Mutating an antibody Fv against a Bacteroides pyrophosphokinase

The target was 2-amino-4-hydroxy-6-hydroxymethyldihydropteridine pyrophosphokinase from Bacteroides, an enzyme of folate synthesis. The binding site spanned helix, strand and loop, mixing hydrophobic and charged side chains. All structures and binding effects described here were computed, not measured.

Target sequence: MQNNAKEYNTFPKPLSKMKTCIICIGSNHNPSSNITKAVETLSTLFPDILWGETVVTPAEGVSVPVPDYHNRAAVFTTSMGISELKHRFKEIEKACGRGSDSKSTGIVPLDIDLLQYDGEILKPRDMQMGYVRKALEDIILPNQ

Starting antibody: VH: DVQLQESGPGLVKPSQSLSLTCTVTGYSIKRGAQSNWIRQFPGNELEWMGYINNEGITFYNPSLKSRISITRDTSKNQFFLQLNPVTTEDTATYYCARVSFGDRYFAYWGQGTLVTVSA VL: DIKMTQSPSLMSASPGEKVTMTCSASSSVDDVYWYQQKPRSSPKPWIYLTSNLASGVPARFSGSGSGTSYSLTISSMEAEDAATYYCQQSYLATTTFGAGTKLEIK

Here is the predicted structure of the unmutated complex.
Amino acid sequence: MQNNAKEYNTFPKPLSKMKTCIICIGSNHNPSSNITKAVETLSTLFPDILWGETVVTPAEGVSVPVPDYHNRAAVFTTSMGISELKHRFKEIEKACGRGSDSKSTGIVPLDIDLLQYDGEILKPRDMQMGYVRKALEDIILPNQ
Amino acid sequence: DVQLQESGPGLVKPSQSLSLTCTVTGYSIKRGAQSNWIRQFPGNELEWMGYINNEGITFYNPSLKSRISITRDTSKNQFFLQLNPVTTEDTATYYCARVSFGDRYFAYWGQGTLVTVSA
Amino acid sequence: DIKMTQSPSLMSASPGEKVTMTCSASSSVDDVYWYQQKPRSSPKPWIYLTSNLASGVPARFSGSGSGTSYSLTISSMEAEDAATYYCQQSYLATTTFGAGTKLEIK
């Protein structure tokens, strides 16, 4: 008689529903104030967040001269889906004064980009940028 | 090798401040993990007190919120506990401990330091 | 705040006996973590993510559970297993511990 019952008392244990996320934040307007406010808000929202160092980069893709960006990368976990995350990020951007005219002026008080979600790279070019790679190496130490 | 070591006075009077230092070797608290304080009462009950993250943002047990402060000095790779004011019920062994990114458990603990609060 | 209740608070076992202790959460959690503590020593990570043994933990130990009910099992008691075992959760960004189960050798 064959054993058709492959029911083991080894069902996979419930995995954490937390998804590992990589973001970068940037500002070219009042960055000391706006980056600090964003770091505090995001750290409250994602208590396990780890931040990389500030890196200054030139603005790209704008038709007018604008100030350099102050950027930070970070890693955290969350149970939120991508849509909920992006909604929360837009709220934080608006609280820092981001308006609908940012593309025409090139002035960005705060920009929050989701680069990777649950192992899926959403922004592969951004993930290759030097400051992002350095922040990840500094934060996620493979050998302690 | 990762090591955490607590130091500070072993005796504190009631109504005064308890101040402890955790000295960390083997990793940088600026880059790494959550830096935690945990205490163990004479009856062996464990209580998580709070942590400071790699940016310096703090999270506290609500039961301690009005009395606790966790700070750090990244140039010395140290973080600190202040509990003010204390009573005899704060007598405990105090541990510093590390939670690494992605973990939810204390992989590394210090040796612990006994603090007695008595007149 | 999720309360963790360990049972029993004290137990004894003879060498070779199977030992099971439990940890109950007041509401559902994702995982439970276990620590072994011996006198005059700090707690040691023992089991993480409910069922994974920490480095150096003997294979006679196992962990299981889900939702609100979790357990630690020793398949065959040895003298060095006498210790206090604590469970812990960190599901909602706060950490709470159980009161511990003291395990003695007979």

The prefixes H: and L: mark the antibody's heavy and light chains, each numbered sequentially, and target residues have no prefix. Each design was built on and compared with the parent, the best sequence up to that point.

At the start, CDR-H2 lay along the target from V39 to W51, while H:F101 of CDR-H3 rested on a largely hydrophobic patch. Salt bridges joined H:K30 to E53, H:E55 to R72, H:R104 to D48 and L:D31 to K13.

Design 1 combined F to Y at position H:101 with S to Y at position L:51, and its complex was predicted to be far looser than the parent's. H:F101 had packed against T20, L50, V75, F76 and T77, while L:S51 in CDR-L2 only grazed K13. The mutant could not be placed reliably on the target. A hydroxyl may be costly to bury in that patch, but either tyrosine could have been responsible.

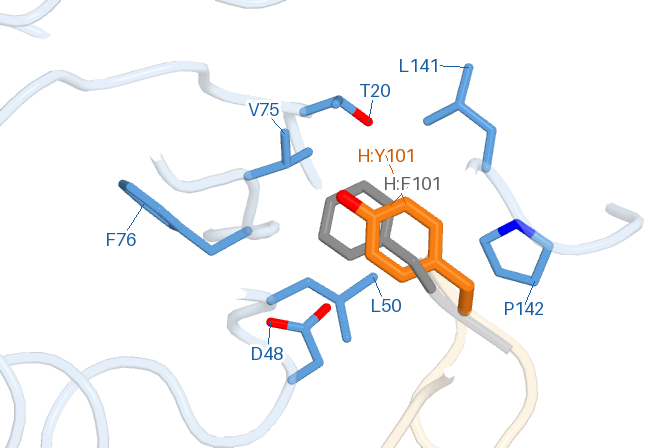
F to Y at position H:101 near L50, V75 and F76, with the old side chain gray, the new one orange and target residues blue. Dashes in these pictures mark polar contacts in a single prediction; the discussion ignores those that don't recur across predictions.

In design 2, E to I at position H:55 and F to E at position H:101 rendered the binder much less potent in the prediction. No dependable binding arrangement emerged. The pair removed the acid facing R72 and put a charge where a ring had met L50 and V75. Burying a carboxylate is usually expensive, although the two effects were not separated.

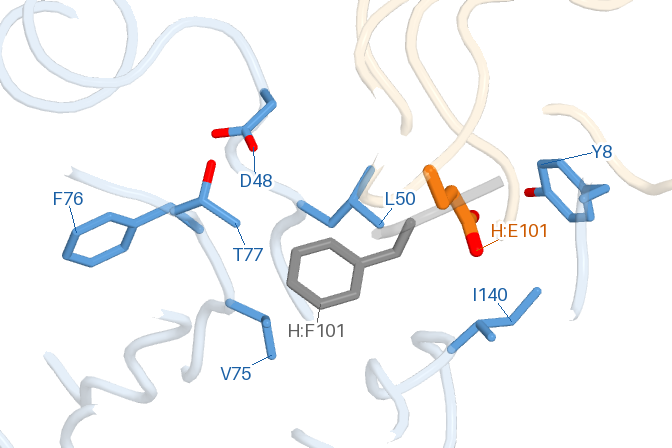
F to E at position H:101 near D48, L50, V75 and F76.

With A to P at position H:33 and D to S at position L:30, predicted binding improved, and design 3 became the parent. Neither original residue had held a steady contact. The CDR-H1 proline just brushed L50, and the CDR-L1 serine made no lasting contact. Elsewhere, hydrogen bonds appeared from H:N53 to S43 and from the H:G102 backbone to D48, while H:F101 lost T20 and L:A93 lost P47. Proline may have stiffened its loop, or losing a charge may have helped, but neither mutation was tested alone.

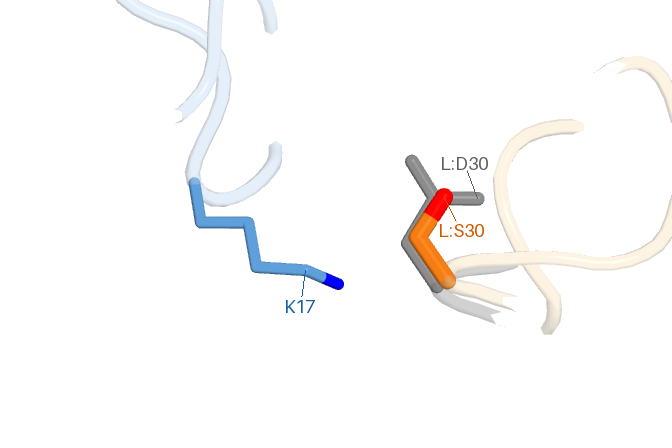
D to S at position L:30 near K17, with the old binder laid onto the new pose.

Design 4, the variant with I to R at position H:57, was predicted to bind far less tightly than the parent. The CDR-H2 isoleucine had lain against V39 and S43 on a target helix, and with arginine the model found no convincing placement. A long, charged side chain probably suited that surface poorly, especially with R72 nearby.

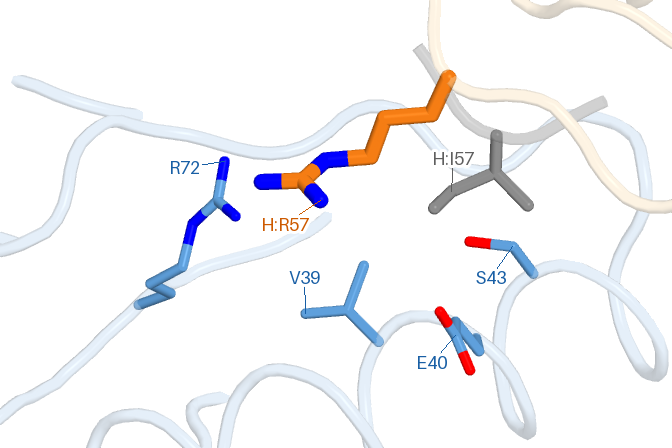
I to R at position H:57 near V39, E40, S43 and R72.

With V to L at position H:99, design 5 was expected to outbind the parent, and it was carried forward. Neither side chain at this CDR-H3 position steadily touched the target. However, H:F101 regained T20, H:R98 reached P142, and H:I57 traded S43 for E40. The effect was presumably indirect, perhaps through packing that supported the loop.

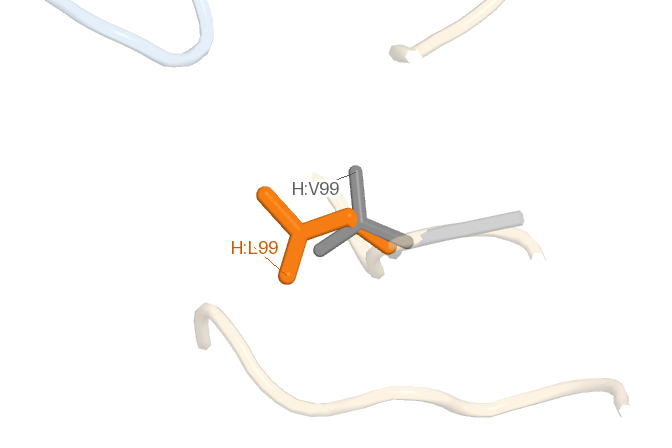
V to L at position H:99, with no target residue close enough to be drawn.

In design 6, S to E at position L:30 was neutral for computed binding, so the parent stayed. The serine, by then hydrogen bonded through its backbone to K17, gave way to a glutamate bonded to S79. H:R31 also gained a backbone hydrogen bond with I140. Exchanging polar contacts may yield little when water can satisfy the same groups.

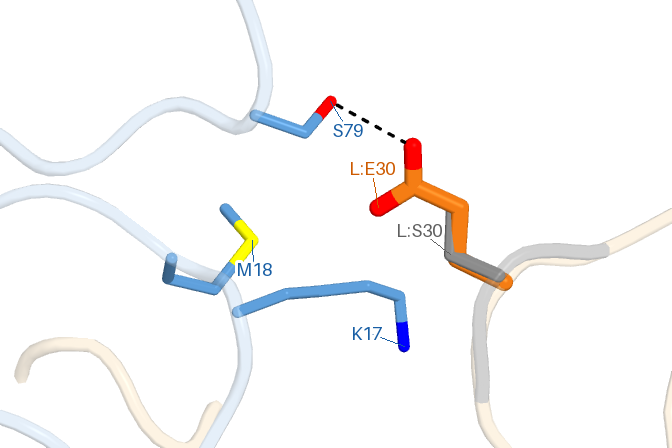
S to E at position L:30 near K17, M18 and S79.

Design 7 carried Q to N at position H:34 and formed a predicted complex tighter than that of the parent, which it replaced. Both CDR-H1 amides hydrogen bonded to the backbone of P47. H:R31 gained the backbone bond with I140, while H:I57 lost E40 and H:F101 lost a backbone bond to Q144. The shorter amide may have held P47 with less flexibility to give up. The I140 bond was an unconvincing explanation alone, since design 6 had it too.

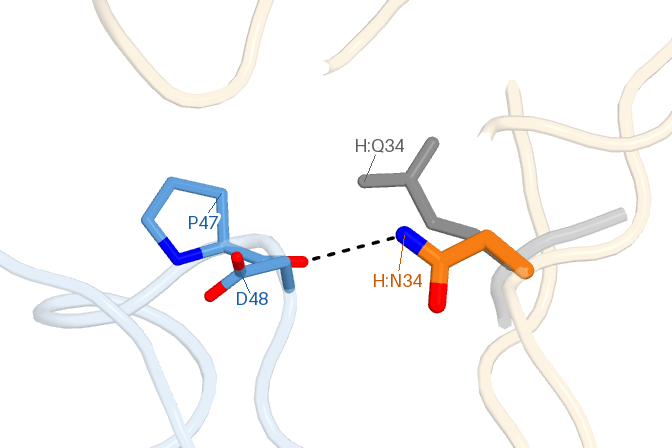
Q to N at position H:34 near P47 and D48.

In design 8, E to A at position H:55 made the modelled binder more potent, and it became the new parent. The CDR-H2 glutamate had packed on W51 and formed a salt bridge with R72. Alanine kept the W51 contact, and H:I57 recovered E40. The salt bridge may not have repaid the cost of stripping water from the acid. Losing that charge therefore seemed unlikely to explain design 2 by itself, though isoleucine's bulk could have mattered there.

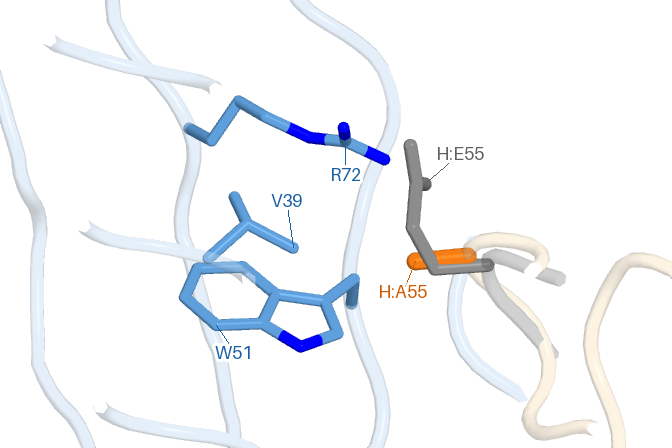
E to A at position H:55 near V39, W51 and R72.

With D to Y at position L:31 in design 9, predicted binding held, and the parent was kept. This CDR-L1 aspartate no longer had its early salt bridge or any steady contact. Tyrosine only skimmed S16, K17 and M18, probably burying too little surface to matter.

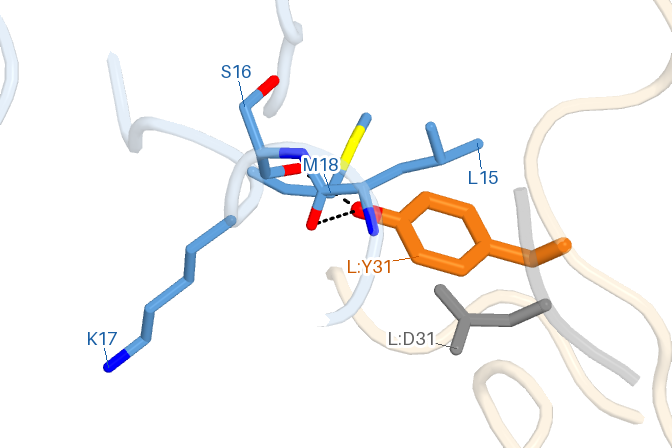
D to Y at position L:31 near S16, K17 and M18.

Design 10, with N to H at position H:53, was computed to bind much less tightly than the parent. The CDR-H2 asparagine had hydrogen bonded to S43. Histidine kept that bond, added others to W51 and the I49 backbone, and packed against both residues. Meanwhile H:N54 lost its packing on W51 and H:F59 lost T44. The ring may have displaced its neighbours, so a residue with more contacts did not make a better predicted interface.

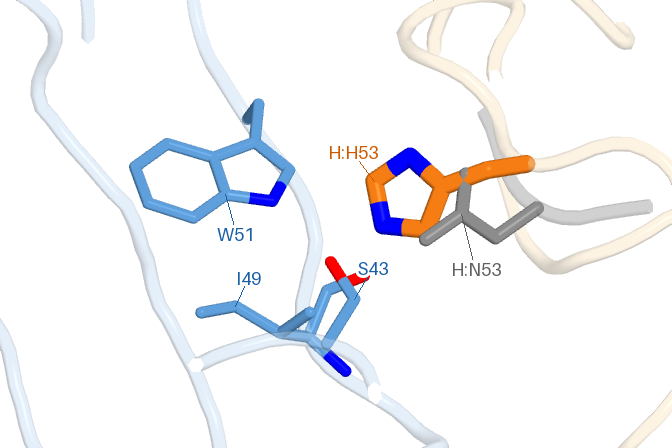
N to H at position H:53 near S43, I49 and W51.

With R to K at position H:104, design 11 appeared to match the parent in predicted binding and was not adopted. The CDR-H3 arginine had formed a salt bridge with D48 and hydrogen bonds to the side chain and backbone of T77. Lysine merely lay against D48. The contacts did not explain this tolerance, though keeping a positive charge near D48 may have sufficed.

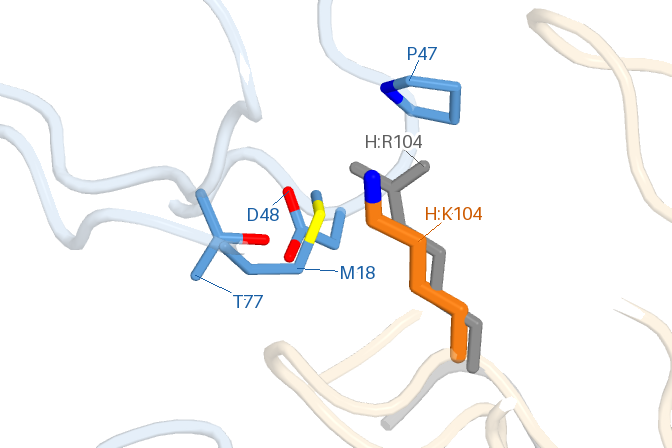
R to K at position H:104 near D48 and T77.

In design 12, N to M at position H:53 together with R to M at position H:98 was strongly detrimental to predicted binding. H:M53 packed on S43 in place of the hydrogen bond, and neither residue at H:98 had a steady contact. H:Y27 reached P142, but H:N54 again lost its packing on W51. That echo of design 10 suggested crowding at H:53, although the CDR-H3 mutation may have contributed.

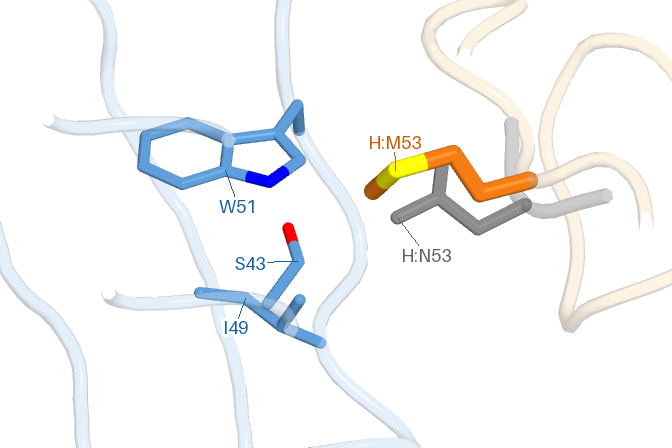
N to M at position H:53 near S43, I49 and W51.

Design 13 introduced I to L at position H:57, and its modelled complex was about as tight as the parent's, which stayed. Leucine kept V39 and E40 but let go of S43. Beside the arginine result, this suggested that aliphatic character and size mattered more than exact branching.

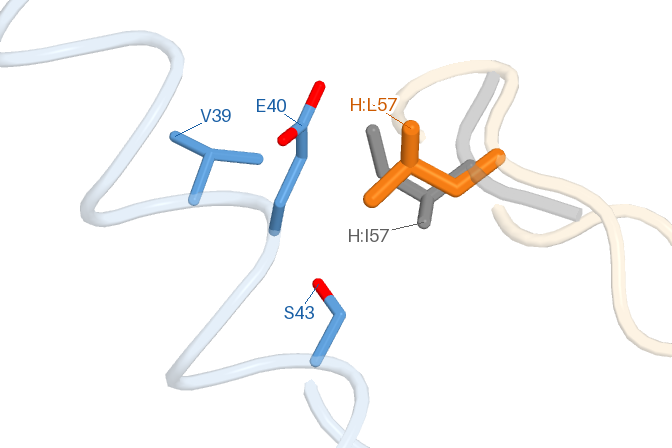
I to L at position H:57 near V39, E40 and S43.

In design 14, S to E at position L:30 plus D to Y at position L:31 left the binder about equally potent in the prediction. Neither parent residue had a steady contact, whereas the glutamate bonded to S79 and the tyrosine packed on S16. Two individually neutral mutations remained neutral together and were not kept.

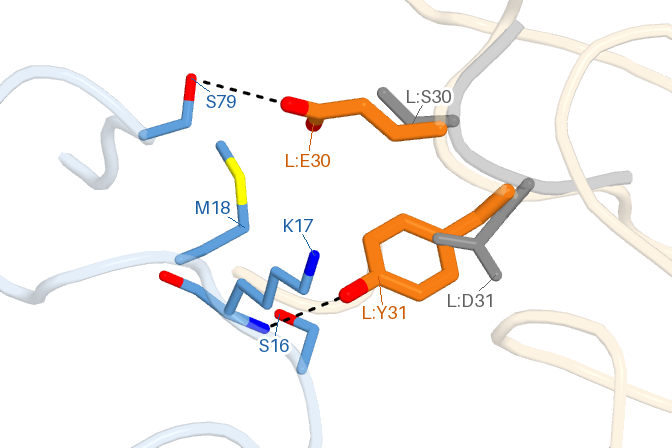
S to E at position L:30 and D to Y at position L:31 near S16, K17, M18 and S79.

With S to L at position L:51 in design 15, computed binding held and the parent remained. Neither residue engaged the target steadily, and H:I57 lost E40. The added hydrophobic surface apparently found no partner.

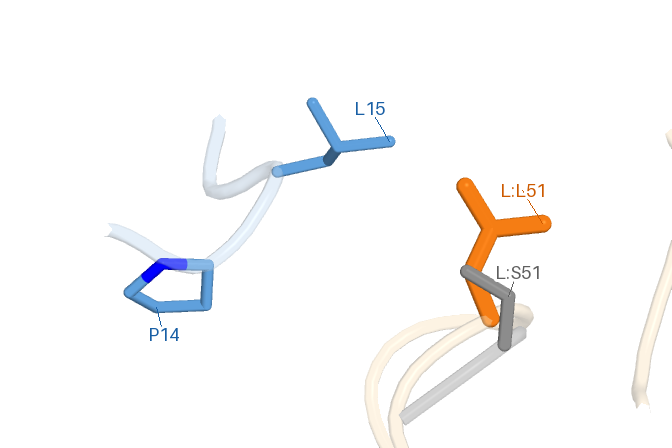
S to L at position L:51 near P14 and L15.

Design 16, the variant with N to K at position L:52, was predicted to bind about as tightly as the parent and did not replace it. This CDR-L2 position had no steady contact before or after, so the charge probably stayed in solvent. H:Y27 picked up I140 without evident benefit.

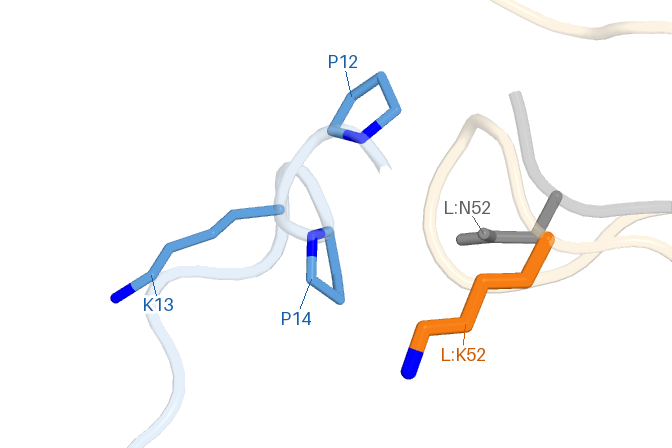
N to K at position L:52 near P12, K13 and P14.

The best overall was design 8, with a confidently modelled interface and predicted binding far better than the start. It carried H:P33, H:N34, H:A55, H:L99 and L:S30.

Final antibody: VH: DVQLQESGPGLVKPSQSLSLTCTVTGYSIKRGPNSNWIRQFPGNELEWMGYINNAGITFYNPSLKSRISITRDTSKNQFFLQLNPVTTEDTATYYCARLSFGDRYFAYWGQGTLVTVSA VL: DIKMTQSPSLMSASPGEKVTMTCSASSSVSDVYWYQQKPRSSPKPWIYLTSNLASGVPARFSGSGSGTSYSLTISSMEAEDAATYYCQQSYLATTTFGAGTKLEIK

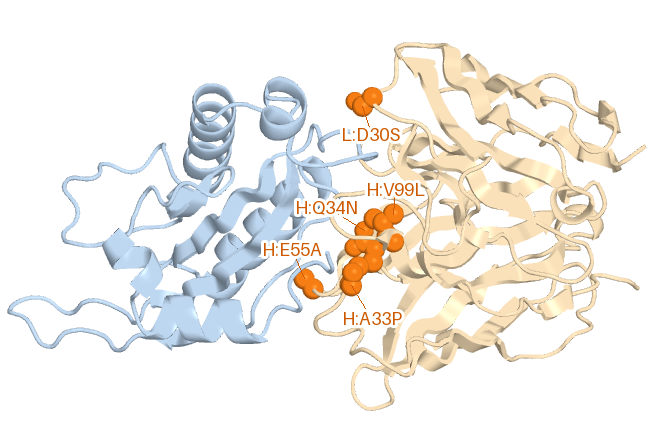
The final complex, with the target pale blue, the binder pale orange and side chains that differ from the start as orange spheres.

The predictions favored an interface carried by the heavy chain. In CDR-H2 they preferred asparagine at H:53 against S43, a small alanine at H:55 against W51, and isoleucine or leucine at H:57 on the helix. H:Y51 and the short amide H:N34 held the P47 backbone. H:N54 on L50 and W51, H:F59 on S43 and T44, H:K30 on E53 and H:R31 on D138 and I140 also took part, but were never varied.

In CDR-H3 the predictions favored leucine at H:99 and accepted either arginine or lysine at H:104 beside D48. Phenylalanine at H:101, against L50, V75, F76 and T77, looked worth keeping, though it was only replaced alongside other mutations. Proline at H:33 and serine at L:30 were favored as a pair. The changes to avoid were arginine at H:57, larger side chains at H:53 and, less certainly, more polar ones at H:101. Extra light-chain contacts brought no predicted gain.